Mutations in a minibinder against a Rhizobiaceae carrier domain

The target is a carrier domain-containing protein from Rhizobiaceae.

Target sequence: MSLSTVERLRTAVTGLLAARGDRDPVRDDESLFITGRLDSLAATEMIMLLEQDFALDLASADFDVSALDTIADITDLISRARN

Starting binder: MRRLTERQRRRLEAIKAQIERDIEEVEREIRRGGGRDPRIRRRLAVLRQLRDYLRYMLAVLFP

All structures and binding outcomes here come from computation, not experiment.

The first design makes D22G and L50R in the starting binder, the initial baseline. D22 grazes target F63 and V65, while L50 rests against target F33 and L68. Predicted affinity decreases sharply, and no reliable pose emerges. Arginine probably brings charge into a hydrophobic patch, and glycine may loosen the first helix.

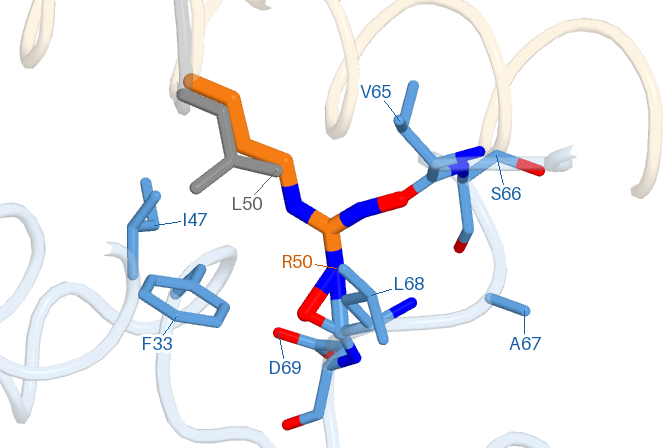
L50R near target F33 and L68, with the old side chain gray, the new one orange and target residues blue. Dashes in these pictures mark polar contacts in a single prediction; a bond that most other predictions lack is treated as absent in the text.

R11K changes a first-helix arginine that forms salt bridges with target E51 and D57. The mutation is predicted to diminish binding, leaving the pose uncertain. Since the charge is preserved, arginine's reach and broad hydrogen-bonding tip seem to matter.

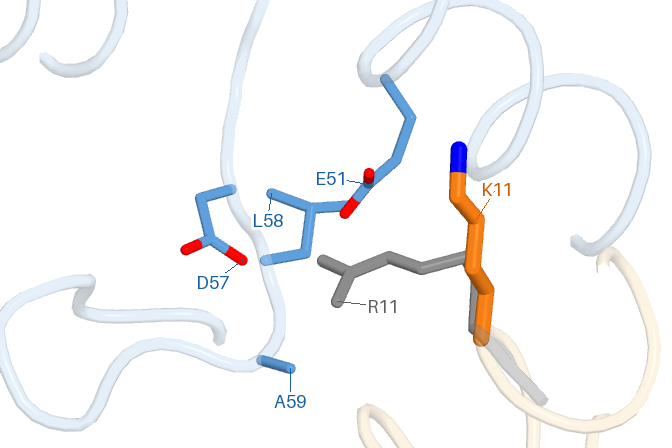
R11K beside target E51 and D57.

A14E, Q18R and A45R come together. A14 grazes target A59, Q18 lies along target A59, S60 and A61, and A45 meets target I34. Predicted affinity decreases. R18 adds hydrogen bonds to the target backbone, but E14 and R45 make little contact. Glutamate may be unwelcome near this acidic target, or alanine may fit target I34 better.

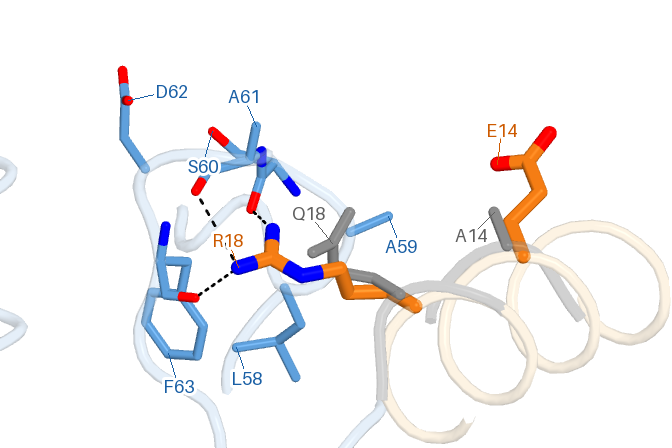
Q18R and A14E near target A59, S60 and A61.

I15N, Q18R and I19M alter the middle of the first helix, where I15 touches target E51, L58 and A59, Q18 follows the same target loop, and I19 meets target V65. The design is predicted to diminish binding and has no dependable pose. Lost hydrophobic contact at binder position 15 is plausible, though Q18R also appears in the previous setback.

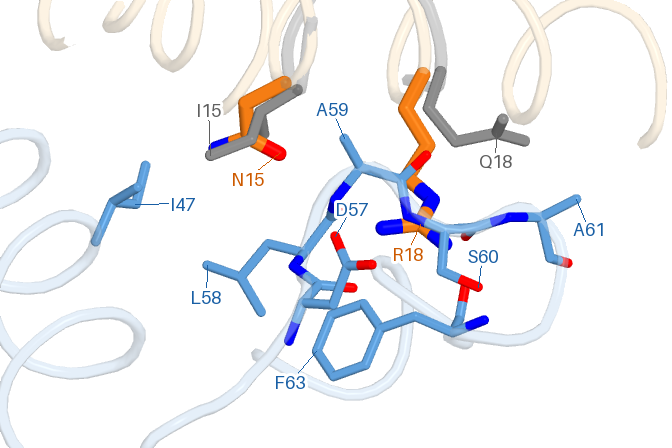
I15N and Q18R overlaid on the baseline pose, near target L58, A59 and S60.

Another design pairs I15W with L47Q. I15 sits against target L58 and its neighbours, and L47, on the second helix, against target V65 and S66. Predicted affinity decreases greatly. The binder cannot be placed with confidence; tryptophan may be too bulky, and glutamine too polar beside valine.

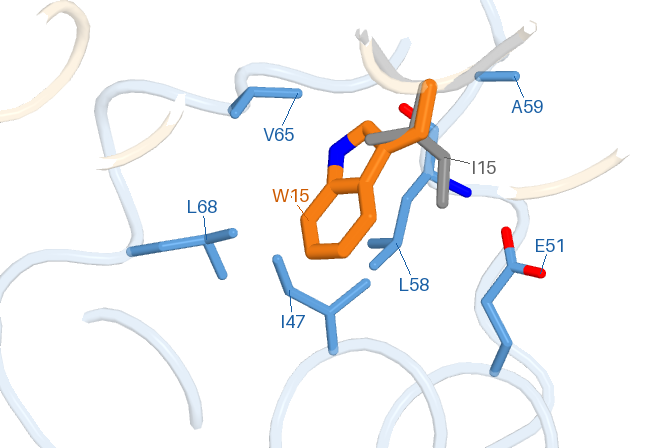
I15W overlaid on the baseline pose, near target E51, L58 and A59.

L47V and L54Y replace second-helix leucines, the former touching target V65 and S66, the latter target I47. Together they are predicted to diminish binding severely. Without a trustworthy pose, crowding by tyrosine and valine's shorter reach are only possible explanations.

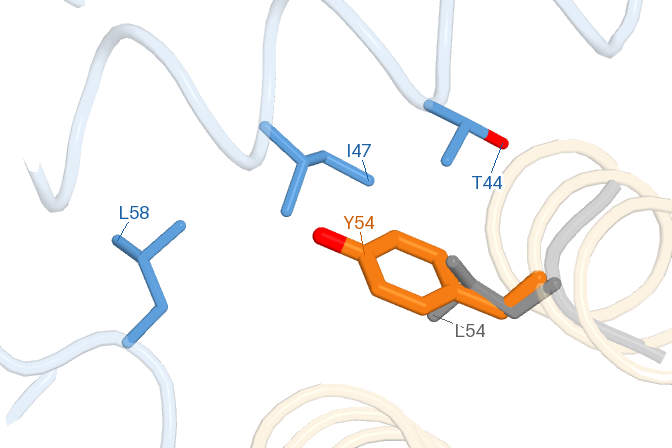
L54Y overlaid on the baseline pose, near target T44 and I47.

D22Q removes the charge from a residue that only brushes target F63 and V65. Predicted affinity increases, and this design becomes the baseline. Q22 hydrogen-bonds to the backbone of both target residues and settles against V65. The longer, neutral amide probably helps because it can donate hydrogen bonds, which aspartate cannot.

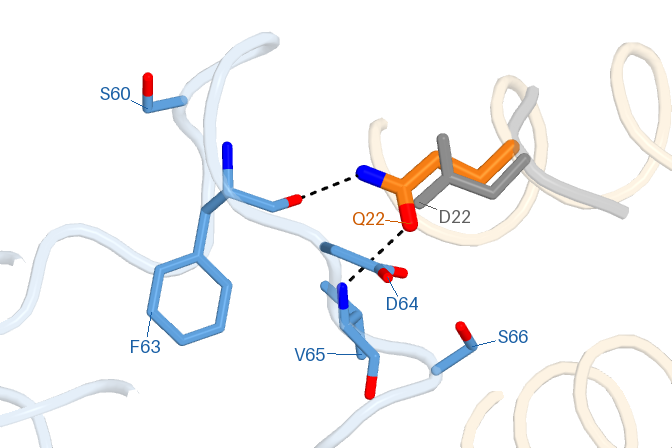
D22Q beside target F63 and V65.

R11V and L12R shift an arginine one place along the helix. R11 pairs with target E51 and D57, and L12 covers target T44 and M48. Predicted affinity decreases steeply, with no convincing pose. Valine cannot form salt bridges, and the new arginine likely disturbs a largely nonpolar contact.

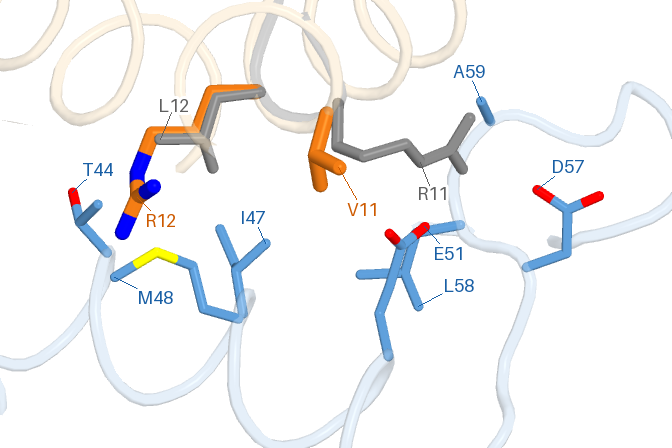
R11V and L12R overlaid on the baseline pose, near target M48, E51 and D57.

The next design combines A14L, Q22M and M57S. A14 skims target A59, Q22 bonds to the target backbone, and M57 lies on target S40 and L41. The combination is predicted to boost binding, and all three mutations enter the baseline. L14 stays peripheral, M22 trades its hydrogen bonds for contact with target D64, and S57 hydrogen-bonds to target T44 and the S40 backbone. Binder Y56 and L61 also reach target S40 and L41, respectively. The serine's polar bonds may explain the gain, but its effect is not isolated.

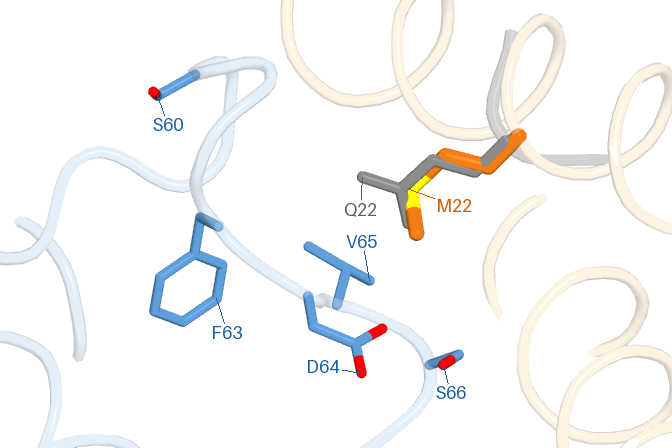
Q22M near target F63, D64 and V65.

L47M changes a leucine that now rests only on target S66. Predicted affinity is essentially unchanged, so the baseline keeps leucine. Binder M47 and M22 both gain contact with target V65, suggesting that a flexible hydrophobic residue fits here without adding much.

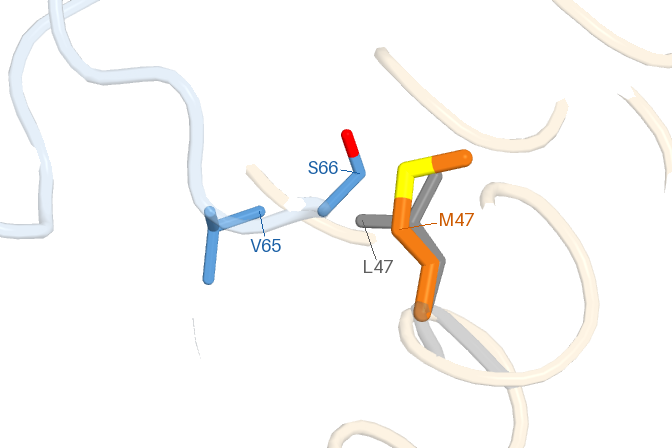
L47M beside target V65 and S66.

L12Q, I15R and I19V run along the face of the first helix, where the original residues span target T44, M48, L58 and V65. A large decrease in predicted affinity follows. The pose is unresolved, probably because polar and charged groups interrupt a hydrophobic stripe.

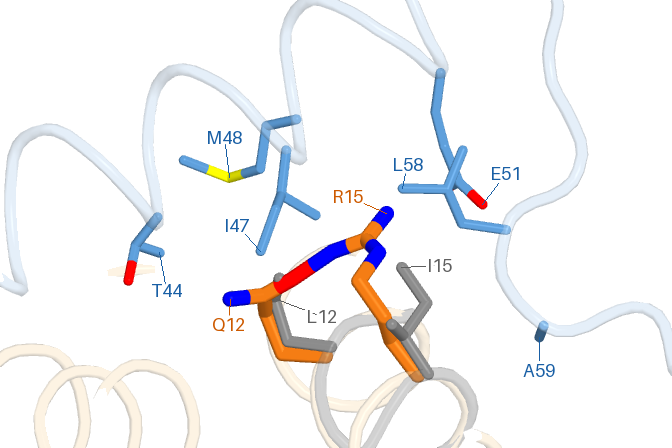
I15R and L12Q overlaid on the baseline pose, near target M48, E51 and L58.

In the design with L12I and Y53F, the original leucine touches target T44 and M48. The tyrosine lies among target F33, D39, S40 and A43 and hydrogen-bonds to the L38 backbone. Predicted affinity decreases. F53 keeps the ring contacts but loses that bond, and I12 no longer reaches target M48. Either loss could be responsible.

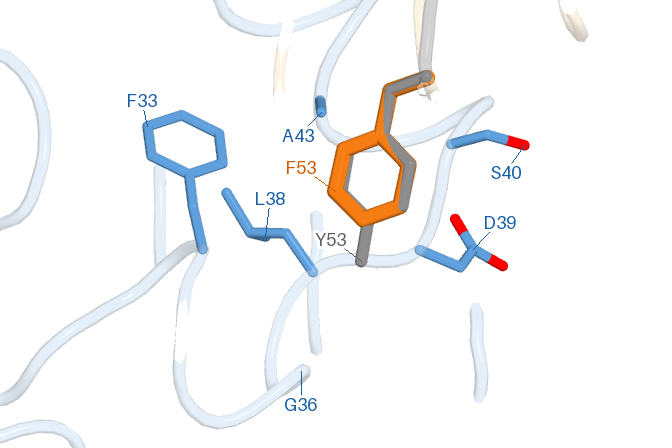
Y53F among target F33, L38, D39 and S40.

M1W and V60Y sit near opposite ends of the binder. M1 touches target E45 and M48, bonding to E45 through its own backbone, while V60 skims target L41. The pair is predicted to diminish binding. Neither new ring holds a stable contact with the target, so losing methionine's interactions may be the cost.

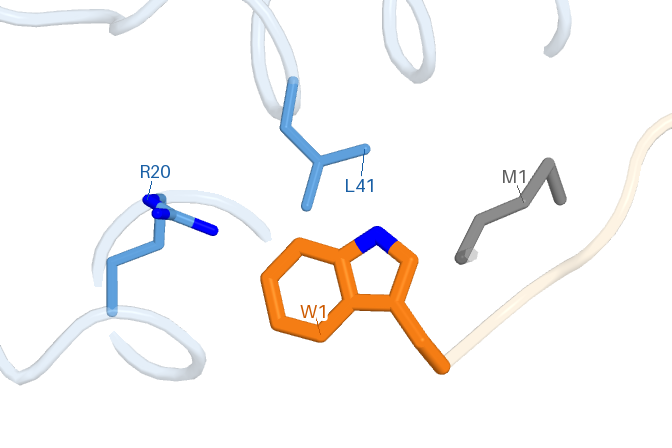
M1W with the old binder overlaid on the new pose, showing target R20 and L41.

L12F and L61M replace one leucine on target T44 and M48 and another on target L41. Predicted affinity decreases sharply. Although F12 adds target I47 and M61 adds target T44, binder L4, I15 and S57 lose their respective interactions with target M48, E51 and the S40 backbone. The larger ring may wedge the surfaces apart.

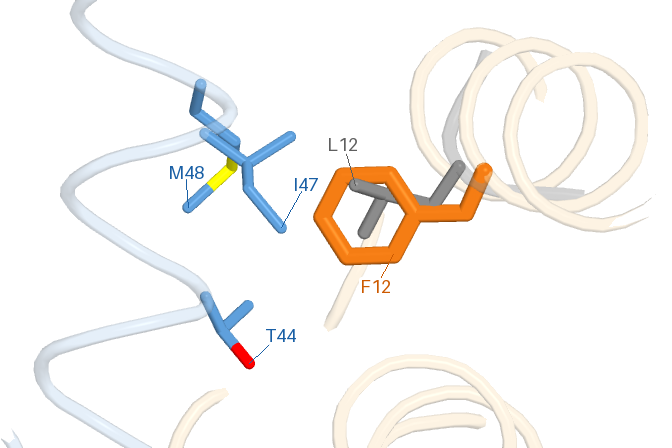
L12F beside target T44, I47 and M48.

M1W returns with Q49R. M1 lies on target E45 and M48, while Q49 touches target F33 and bonds to its backbone. This design is predicted to diminish binding. Here W1 does contact target L41, E45 and M48, and R49 adds a bond to the target I34 backbone, so the contacts do not explain the result.

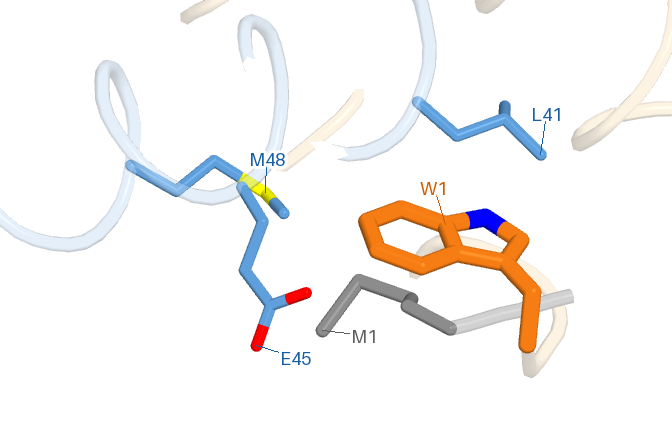
M1W near target L41, E45 and M48.

L50V and S57D alter the second helix, where L50 meets target F33 and S57 bonds to target S40 and T44. Predicted affinity increases, and both mutations join the baseline. V50 touches target F33 and V65, while binder D57 hydrogen-bonds to target S40, T44 and the L41 backbone. Aspartate suits the start of a target helix, where backbone amides are exposed. Valine may allow closer seating, since binder L47, L54 and F62 also gain contacts. Neither mutation can be credited alone.

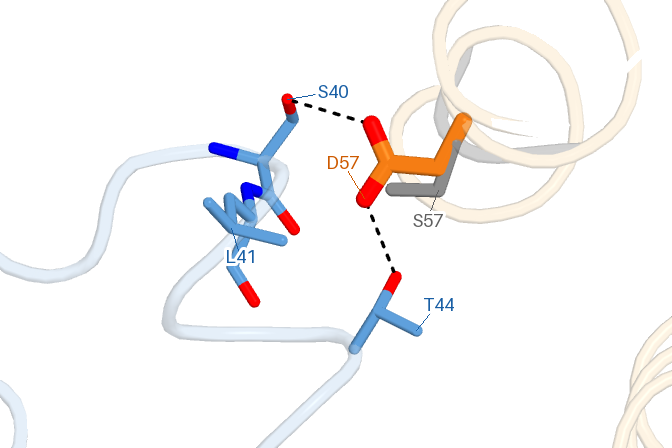
S57D beside target S40, L41 and T44.

Q18V, V46T and Q49M follow. Q18 touches target A59 and S60, V46 sits among target I34, S66 and D69, and Q49 bonds to the target F33 backbone. The set is predicted to diminish binding. V18 keeps only target A59, T46 keeps only target S66, and M49 cannot make the hydrogen bond, so several losses probably add up.

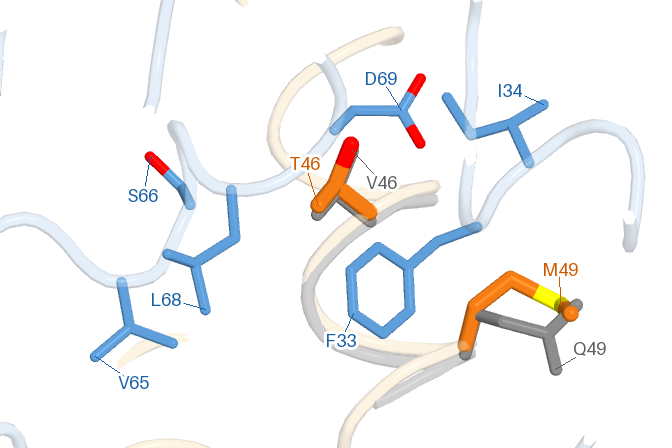
V46T and Q49M near target F33, I34 and S66.

The best design carries A14L, D22M, L50V and M57D relative to the start, and its predicted affinity is far higher.

Best design: MRRLTERQRRRLELIKAQIERMIEEVEREIRRGGGRDPRIRRRLAVLRQVRDYLRYDLAVLFP

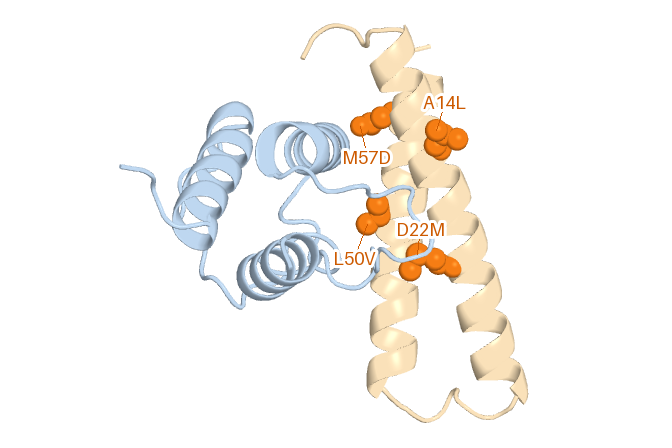
The whole complex, with the target pale blue, the binder pale orange and side chains that differ from the start as orange spheres.

The predictions favor a binder with a face of moderately sized aliphatic residues. On the first helix, L12, I15 and I19 cover target M48, L58 and V65. On the second, V46, L47, V50 and L54 cover target I34, V65, F33 and I47, with methionine tolerated at binder position 47. Designs that put charged, polar or aromatic residues on this face all lose predicted affinity, though each carries several mutations.

Around that face, the predictions favor binder R11 opposite target E51 and D57, binder Q49 and Y53 bonding to the target backbone, and a small polar residue, particularly aspartate, at binder position 57 facing target S40, L41 and T44. Binder position 22 appears to prefer a longer neutral side chain, glutamine or methionine, to aspartate. Among these preferences, only arginine over lysine at 11 and glutamine over aspartate at 22 rest on single mutations. Avoid enlarging side chains merely to add contacts, since several designs gain them while predicted affinity decreases.